# Mutating a nanobody against an archaeal HMA domain

The target is an HMA domain-containing protein from a Euryarchaeota archaeon.

Target sequence: MTTEHVLEVVGMTCGGCSARLQRVFMEKSGIISAEVDHEHGRAIIHADDSVTAHDIMEIVQSTGFDVK

Starting nanobody, numbered sequentially like the target: QVQLQESGGGLVQAGGSLRLSCAASGHTSSIKVMGWFRQAPGKEREFVGAIIFVIGLLSYADSVKDRFTISRDNAKNTVYLEMNNLKPEDTAVYYCAAGEDPRYMLTREDRVDYWGQGTQVTVSS

A model of the two together, with the target as the first chain:
Amino acid sequence: MTTEHVLEVVGMTCGGCSARLQRVFMEKSGIISAEVDHEHGRAIIHADDSVTAHDIMEIVQSTGFDVK
Amino acid sequence: QVQLQESGGGLVQAGGSLRLSCAASGHTSSIKVMGWFRQAPGKEREFVGAIIFVIGLLSYADSVKDRFTISRDNAKNTVYLEMNNLKPEDTAVYYCAAGEDPRYMLTREDRVDYWGQGTQVTVSS
Repeated sequence: MTTEHVLEVVGMTCGGCSARLQRVFMEKSGIISAEVDHEHGRAIIHADDSVTAHDIMEIVQSTGFDVK
Repeated sequence: QVQLQESGGGLVQAGGSLRLSCAASGHTSSIKVMGWFRQAPGKEREFVGAIIFVIGLLSYADSVKDRFTISRDNAKNTVYLEMNNLKPEDTAVYYCAAGEDPRYMLTREDRVDYWGQGTQVTVSS
């Protein structure tokens, strides 16, 4: 019951920025893995069905970035 | 009032590719997410994938994540499902689905506000 979510993230300019976003994703209950690529501005998250689009958006914005 | 019209279904050989389209008409400004479900004979309808318009979030069931791609024509209310490396197990009626609430993904049928009529995809070996 896992789903892959792919998202473009705006404002990630370095590896430290992407590591922080990945860490915050992994703190969310229901997120199984997160791969954050600052060079392409992309996040790939695997999560169960308890995770909503609103949760993902809030996590990205709480770290100082934006979604397109 | 929203209507969804699927097209592009058909018969294809295993390993082949097919592109489905779903065009929305009517009060389309209320639509915030679109995606696809499928139902194989004798099985329950299952989520395939979706795109949430405002944030561009793409979601895919694990069974299709490396073979199927969802895209949207930004100038139109049309969503596509590009299916590659098709297998006989992908044989199903494919339904376009749409929702009005961008907070939710369409992974559950209870979040679907509008359904299309369905288009048959048959993958032969």

Every structure and change in binding described here is a computational prediction, not a measurement.

## CDR2 and the target strand

The S59K mutant shows far poorer predicted binding than the starting nanobody, our first baseline. In the binder's CDR2, S59 hydrogen-bonds to H5 on a target strand. With lysine, no reliable binding pose emerges, perhaps because its long, charged side chain cannot fit where serine does.

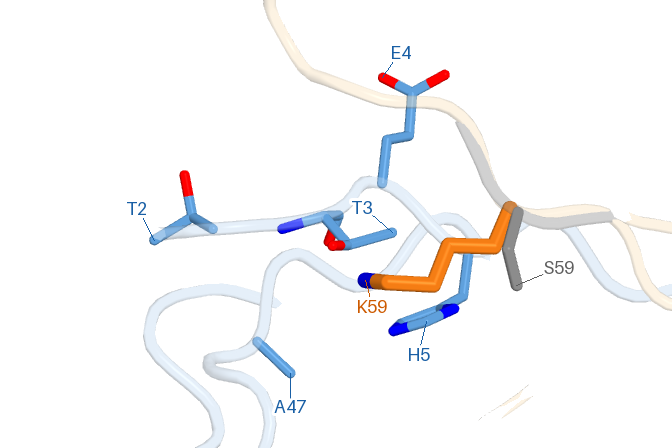
S59K laid onto the earlier design's pose near target T3, E4 and H5, with the old side chain gray, the new one orange and target residues blue. Dashes in these pictures mark polar contacts in a single prediction; only those that persist from model to model count as bonds in the text.

L58K on the target is a probable wash. Leucine and lysine make the same backbone hydrogen bond with target V6, which may be why the side chain matters little. Binder I55 gains a contact with target M57, but the baseline stays.

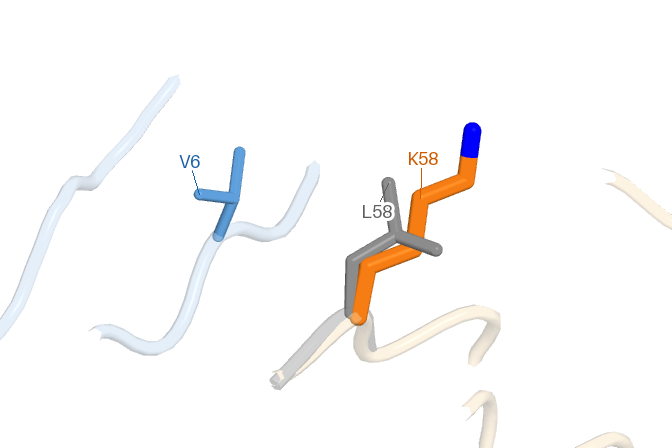
L58K beside target V6.

## CDR3 at the helix, and the middle of CDR2

Where R103D is made, the binder's predicted affinity climbs. In CDR3, R103 makes backbone hydrogen bonds with A53 and H54 of a target helix and lies against H54. Aspartate keeps only the A53 bond, while framework K65 trades packing on target H46 for a hydrogen bond. The contacts do not readily explain the gain, but R103D enters the baseline.

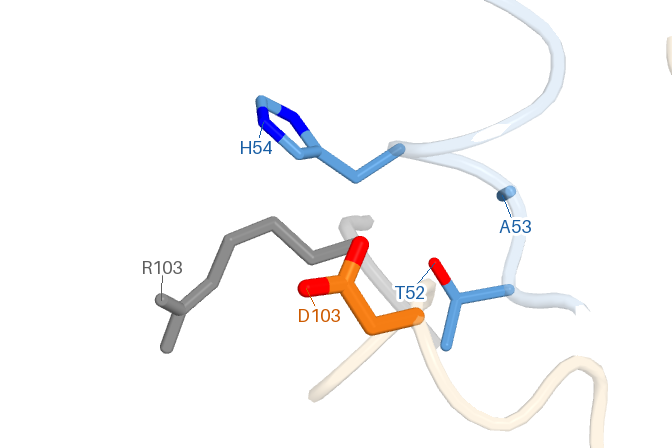
R103D near target T52, A53 and H54.

The L57T mutant shows much weaker predicted binding. Binder L57 rests against target H5 and L7, and with threonine the model cannot place the binder convincingly. A shorter, more polar side chain probably leaves this hydrophobic spot unfilled.

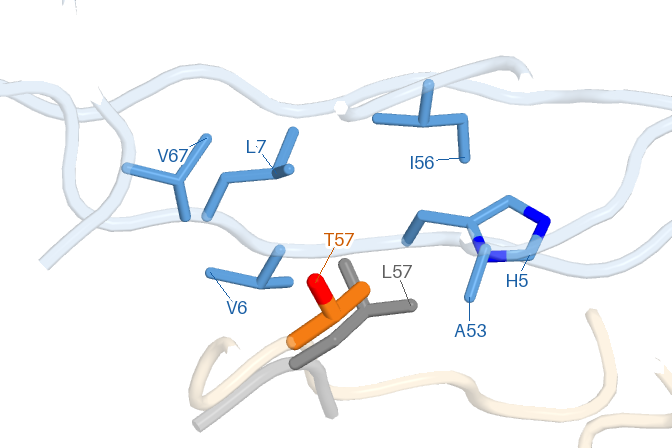
L57T among target H5, L7, A53 and I56.

G56S is a probable improvement. Binder G56 only grazes target V6. Serine packs against target E8 and K68, forms backbone hydrogen bonds with both, and adds a further bond to the K68 backbone. In CDR3, D103 and Y104 gain contacts with target T52, and R108 bonds to the backbone of target D49. The baseline is now G56S/R103D.

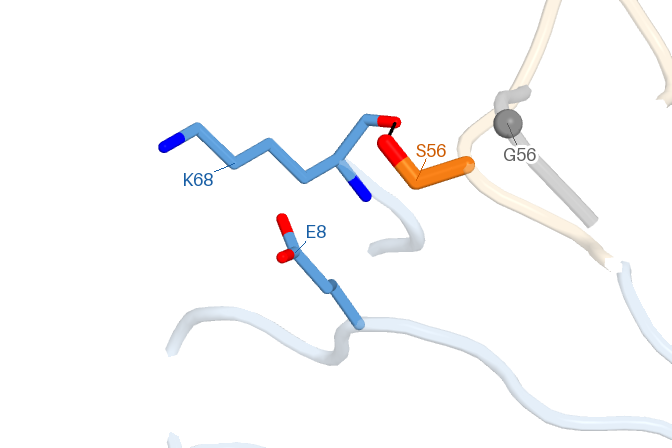
G56S beside target E8 and K68.

With S56A, predicted affinity is preserved. Alanine loses the hydrogen bonds to target K68 but keeps the backbone bond to E8 and the packing on both. This suggests that a small side chain matters more than the hydroxyl. Serine stays in the baseline.

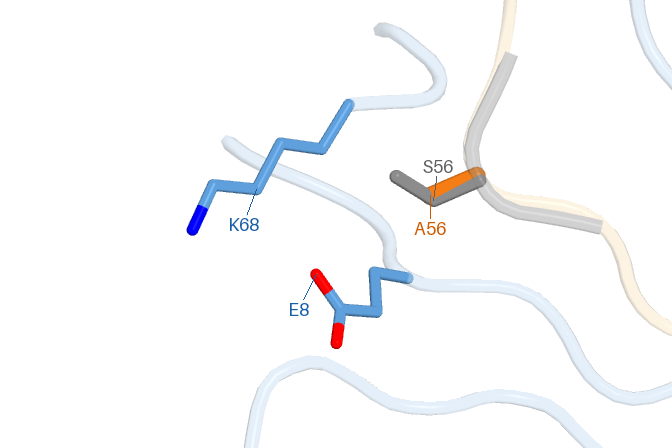
S56A beside target E8 and K68.

The S56Y mutant shows far poorer binding in the model. Of serine's contacts, tyrosine retains only the backbone bond with target K68, and binder R108 lets go of target D49. The ring is probably too bulky to sit between E8 and K68.

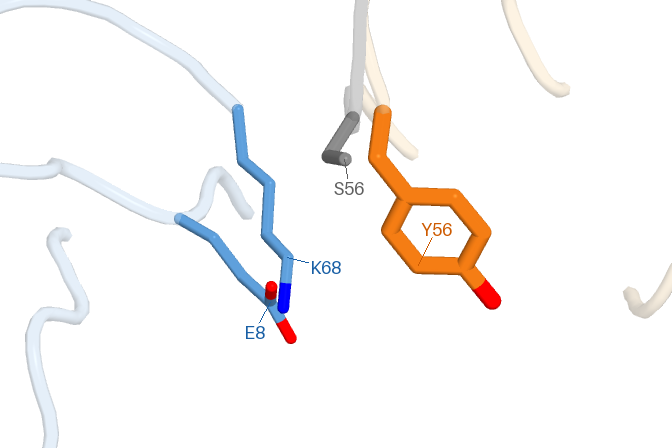
S56Y beside target E8 and K68.

## Around target H5

M105Y on the target is a probable impairment. In CDR3, M105 nestles against target H5, T52 and A53, whereas tyrosine finds no lasting contact. Binder D103 also loses its bond to A53, and Y104 its contact with T52. Flexible methionine seems to fit a space that a rigid ring cannot.

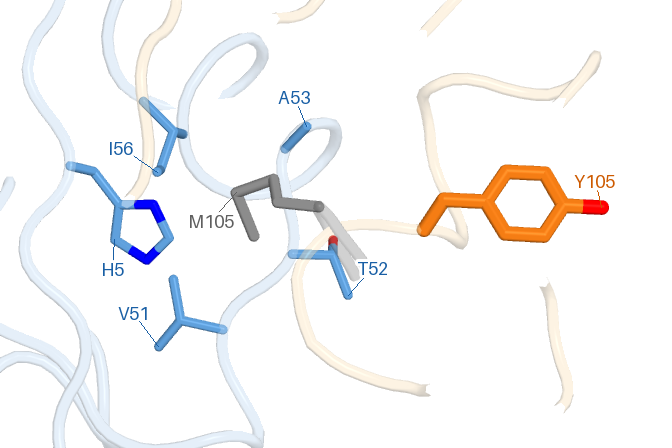
M105Y near target H5, T52 and A53.

Where S59N is made, predicted affinity slips. Asparagine keeps the hydrogen bond to target H5 and adds one to T3, but binder R108 loses its bond to target D49. An extra hydrogen bond need not help, and the larger side chain may shift the binder slightly.

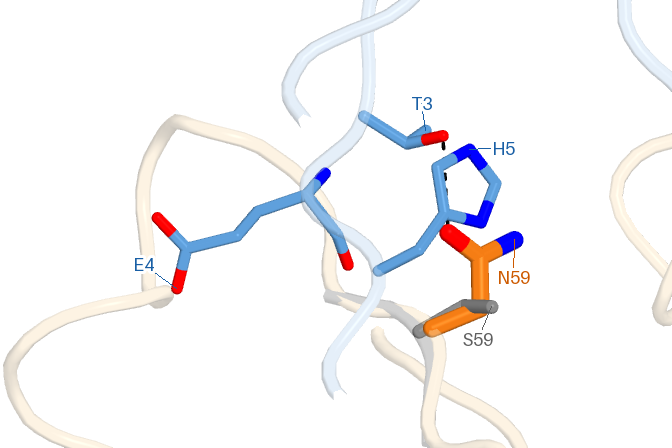
S59N beside target T3, E4 and H5.

The S59L mutant shows sharply reduced predicted binding. Leucine touches target H5 but cannot hydrogen-bond to it as serine does. The backbone bonds from binder S56 to target E8 and from binder D103 to target A53 also disappear. Taken with lysine and asparagine, this suggests that position 59 needs to be both small and polar.

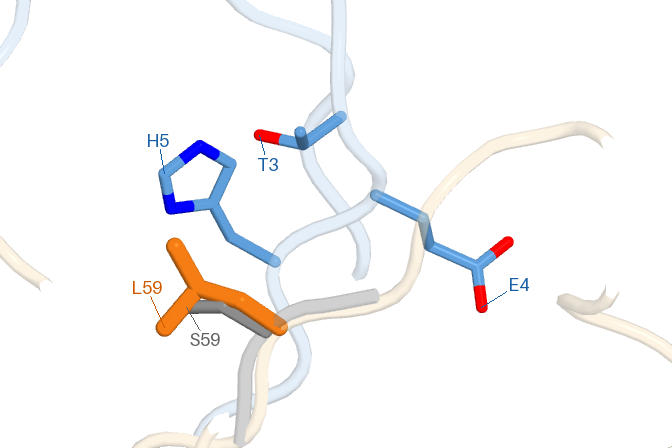
S59L beside target T3, E4 and H5.

## Binder positions 103 and 56

D103H is a probable impairment, and a large one. Histidine keeps the backbone bond with target A53 but leans on H54 instead of T52. The binder also loses three contacts elsewhere: S56 with target K68, Y104 with T52, and R108 with D49. The ring may unsettle the way CDR3 sits.

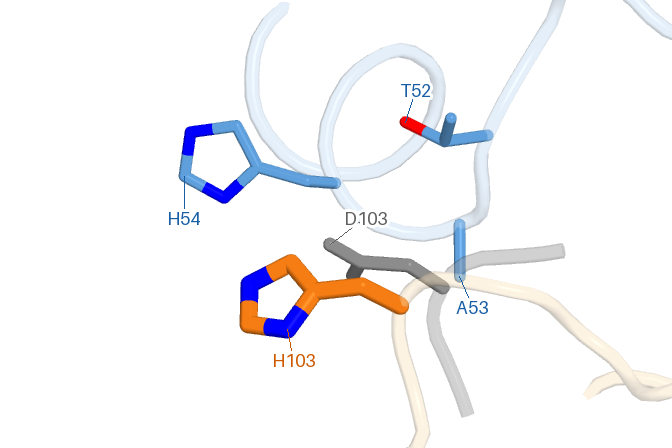
D103H near target T52, A53 and H54.

With S56D, the binder's expected affinity falls. Aspartate gives up serine's contacts with target E8 and K68 and merely brushes V6, while binder Y104 and R108 lose their target contacts too. Its extra size, and possibly repulsion from E8, could be responsible.

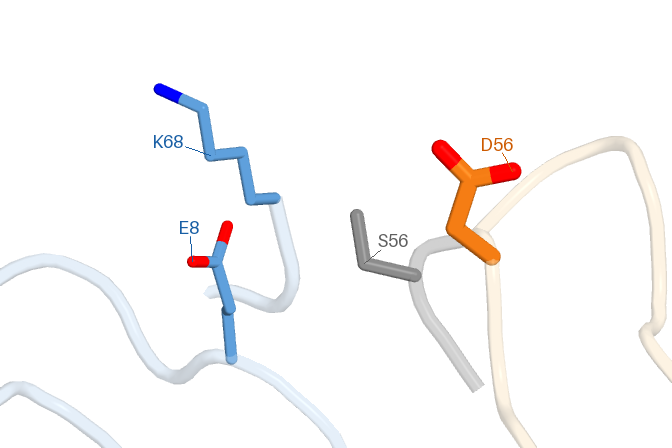
S56D near target E8 and K68.

The S56L mutant shows poorer predicted binding. Leucine only skims target V6, L7 and E8, with none of serine's hydrogen bonds, and the salt bridge from binder K65 to target E4 is lost. Aromatic, acidic and aliphatic replacements have all fared worse here, which points to size as the shared problem.

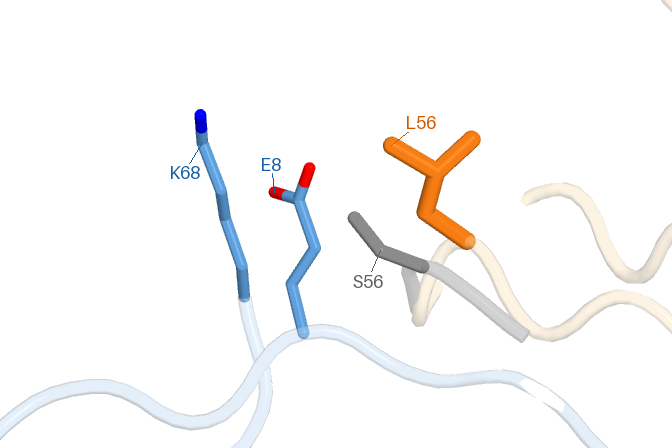
S56L near target E8 and K68.

## CDR2, CDR3 and the target helix

V54I on the target is a probable wash. Neither valine nor isoleucine at this CDR2 position holds a contact with the target, so the added carbon has no evident partner. The baseline keeps valine.

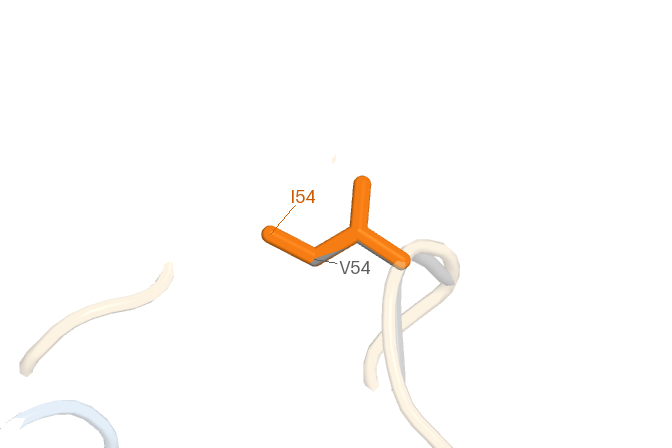
V54I, with no target residue close enough to be drawn.

Where D103R is made, predicted affinity drops. This reversion keeps the backbone bond with target A53 but exchanges packing on T52 for packing on H54, as histidine did. Both larger residues lie against H54 and both trail aspartate, so a short side chain, or perhaps a negative one, appears to suit this spot.

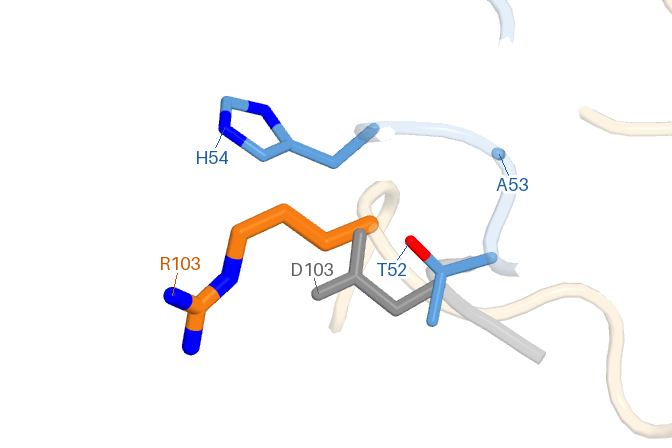
D103R near target T52, A53 and H54.

The I55F mutant shows better predicted binding. Binder I55 packs against target M57 and V67, and phenylalanine keeps both while also reaching A53. The ring plausibly covers this hydrophobic patch more fully. Binder L57 gains contacts with target L7 and A53, and K65 regains its bond to target H46, although S56 loses its packing on K68. The baseline becomes I55F/G56S/R103D.

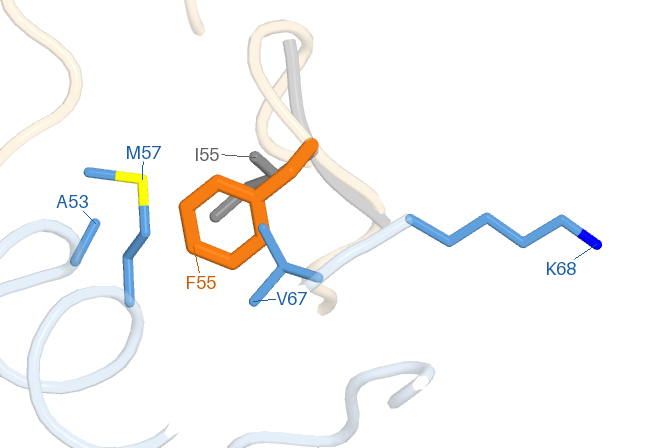
I55F among target A53, M57, V67 and K68.

I52N is a probable impairment. Binder I52 has no persistent target contact, and asparagine only just reaches target A53. However, neighbouring F55 loses its packing on target A53 and V67, and new contacts between binder D103 and target H54 do not make up for the change. Isoleucine may help by holding CDR2 in shape.

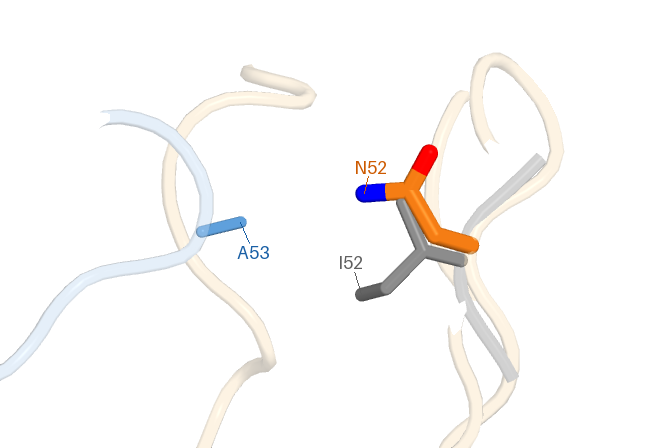
I52N near target A53.

With S56G, computed affinity falls steeply. Serine in this baseline packs against target E8, whereas glycine only grazes V6, and binder R108 again loses its bond to target D49. Since alanine was tolerated earlier, the position seems to need at least a methyl group, either for packing or to limit backbone flexibility.

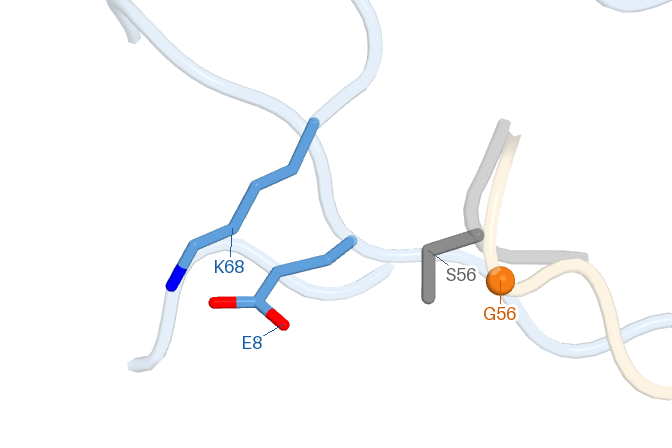
S56G near target E8 and K68.

## What this target wants

The best design overall is I55F/G56S/R103D. It has a confidently modelled interface and is predicted to bind far better than the starting nanobody.

Final sequence: QVQLQESGGGLVQAGGSLRLSCAASGHTSSIKVMGWFRQAPGKEREFVGAIIFVFSLLSYADSVKDRFTISRDNAKNTVYLEMNNLKPEDTAVYYCAAGEDPDYMLTREDRVDYWGQGTQVTVSS

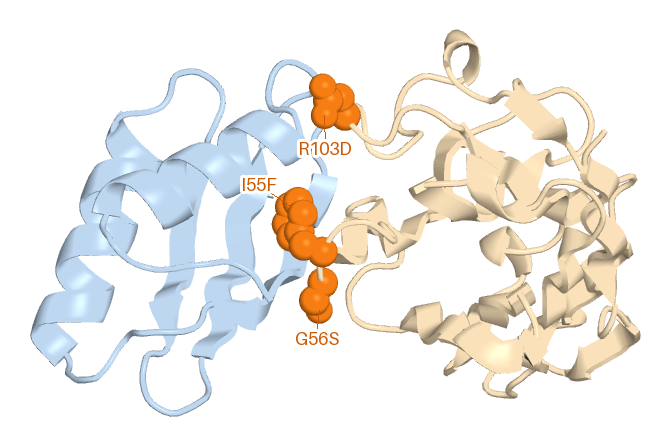
The final complex, with the target pale blue, the binder pale orange and the side chains that differ from the start as orange spheres.

The predictions favor a binder that pairs with the target's strand, through backbone hydrogen bonds from binder L58 to target V6 and from Y60 to E4. Position 58 tolerates lysine, but position 59 does best with a small, polar serine facing target H5. Framework D62 and K65, both unmutated, add polar contacts with target T2, E4 and H46.

Beside the strand, the predictions favor hydrophobic cover: phenylalanine at binder position 55 over target A53, M57 and V67, and leucine at 57 against L7, A53 and I56. Between them, position 56 wants serine or alanine near target E8. In CDR3, aspartate at 103 and flexible methionine at 105 suit target T52 and A53, with Y104 also on T52 and R108 reaching the D49 backbone.

On the binder, the predictions argue against larger residues at 59, glycine or anything bulky at 56, threonine at 57, arginine or histidine at 103, and tyrosine at 105. They also favor keeping I52, which appears to support the interface without steadily touching the target.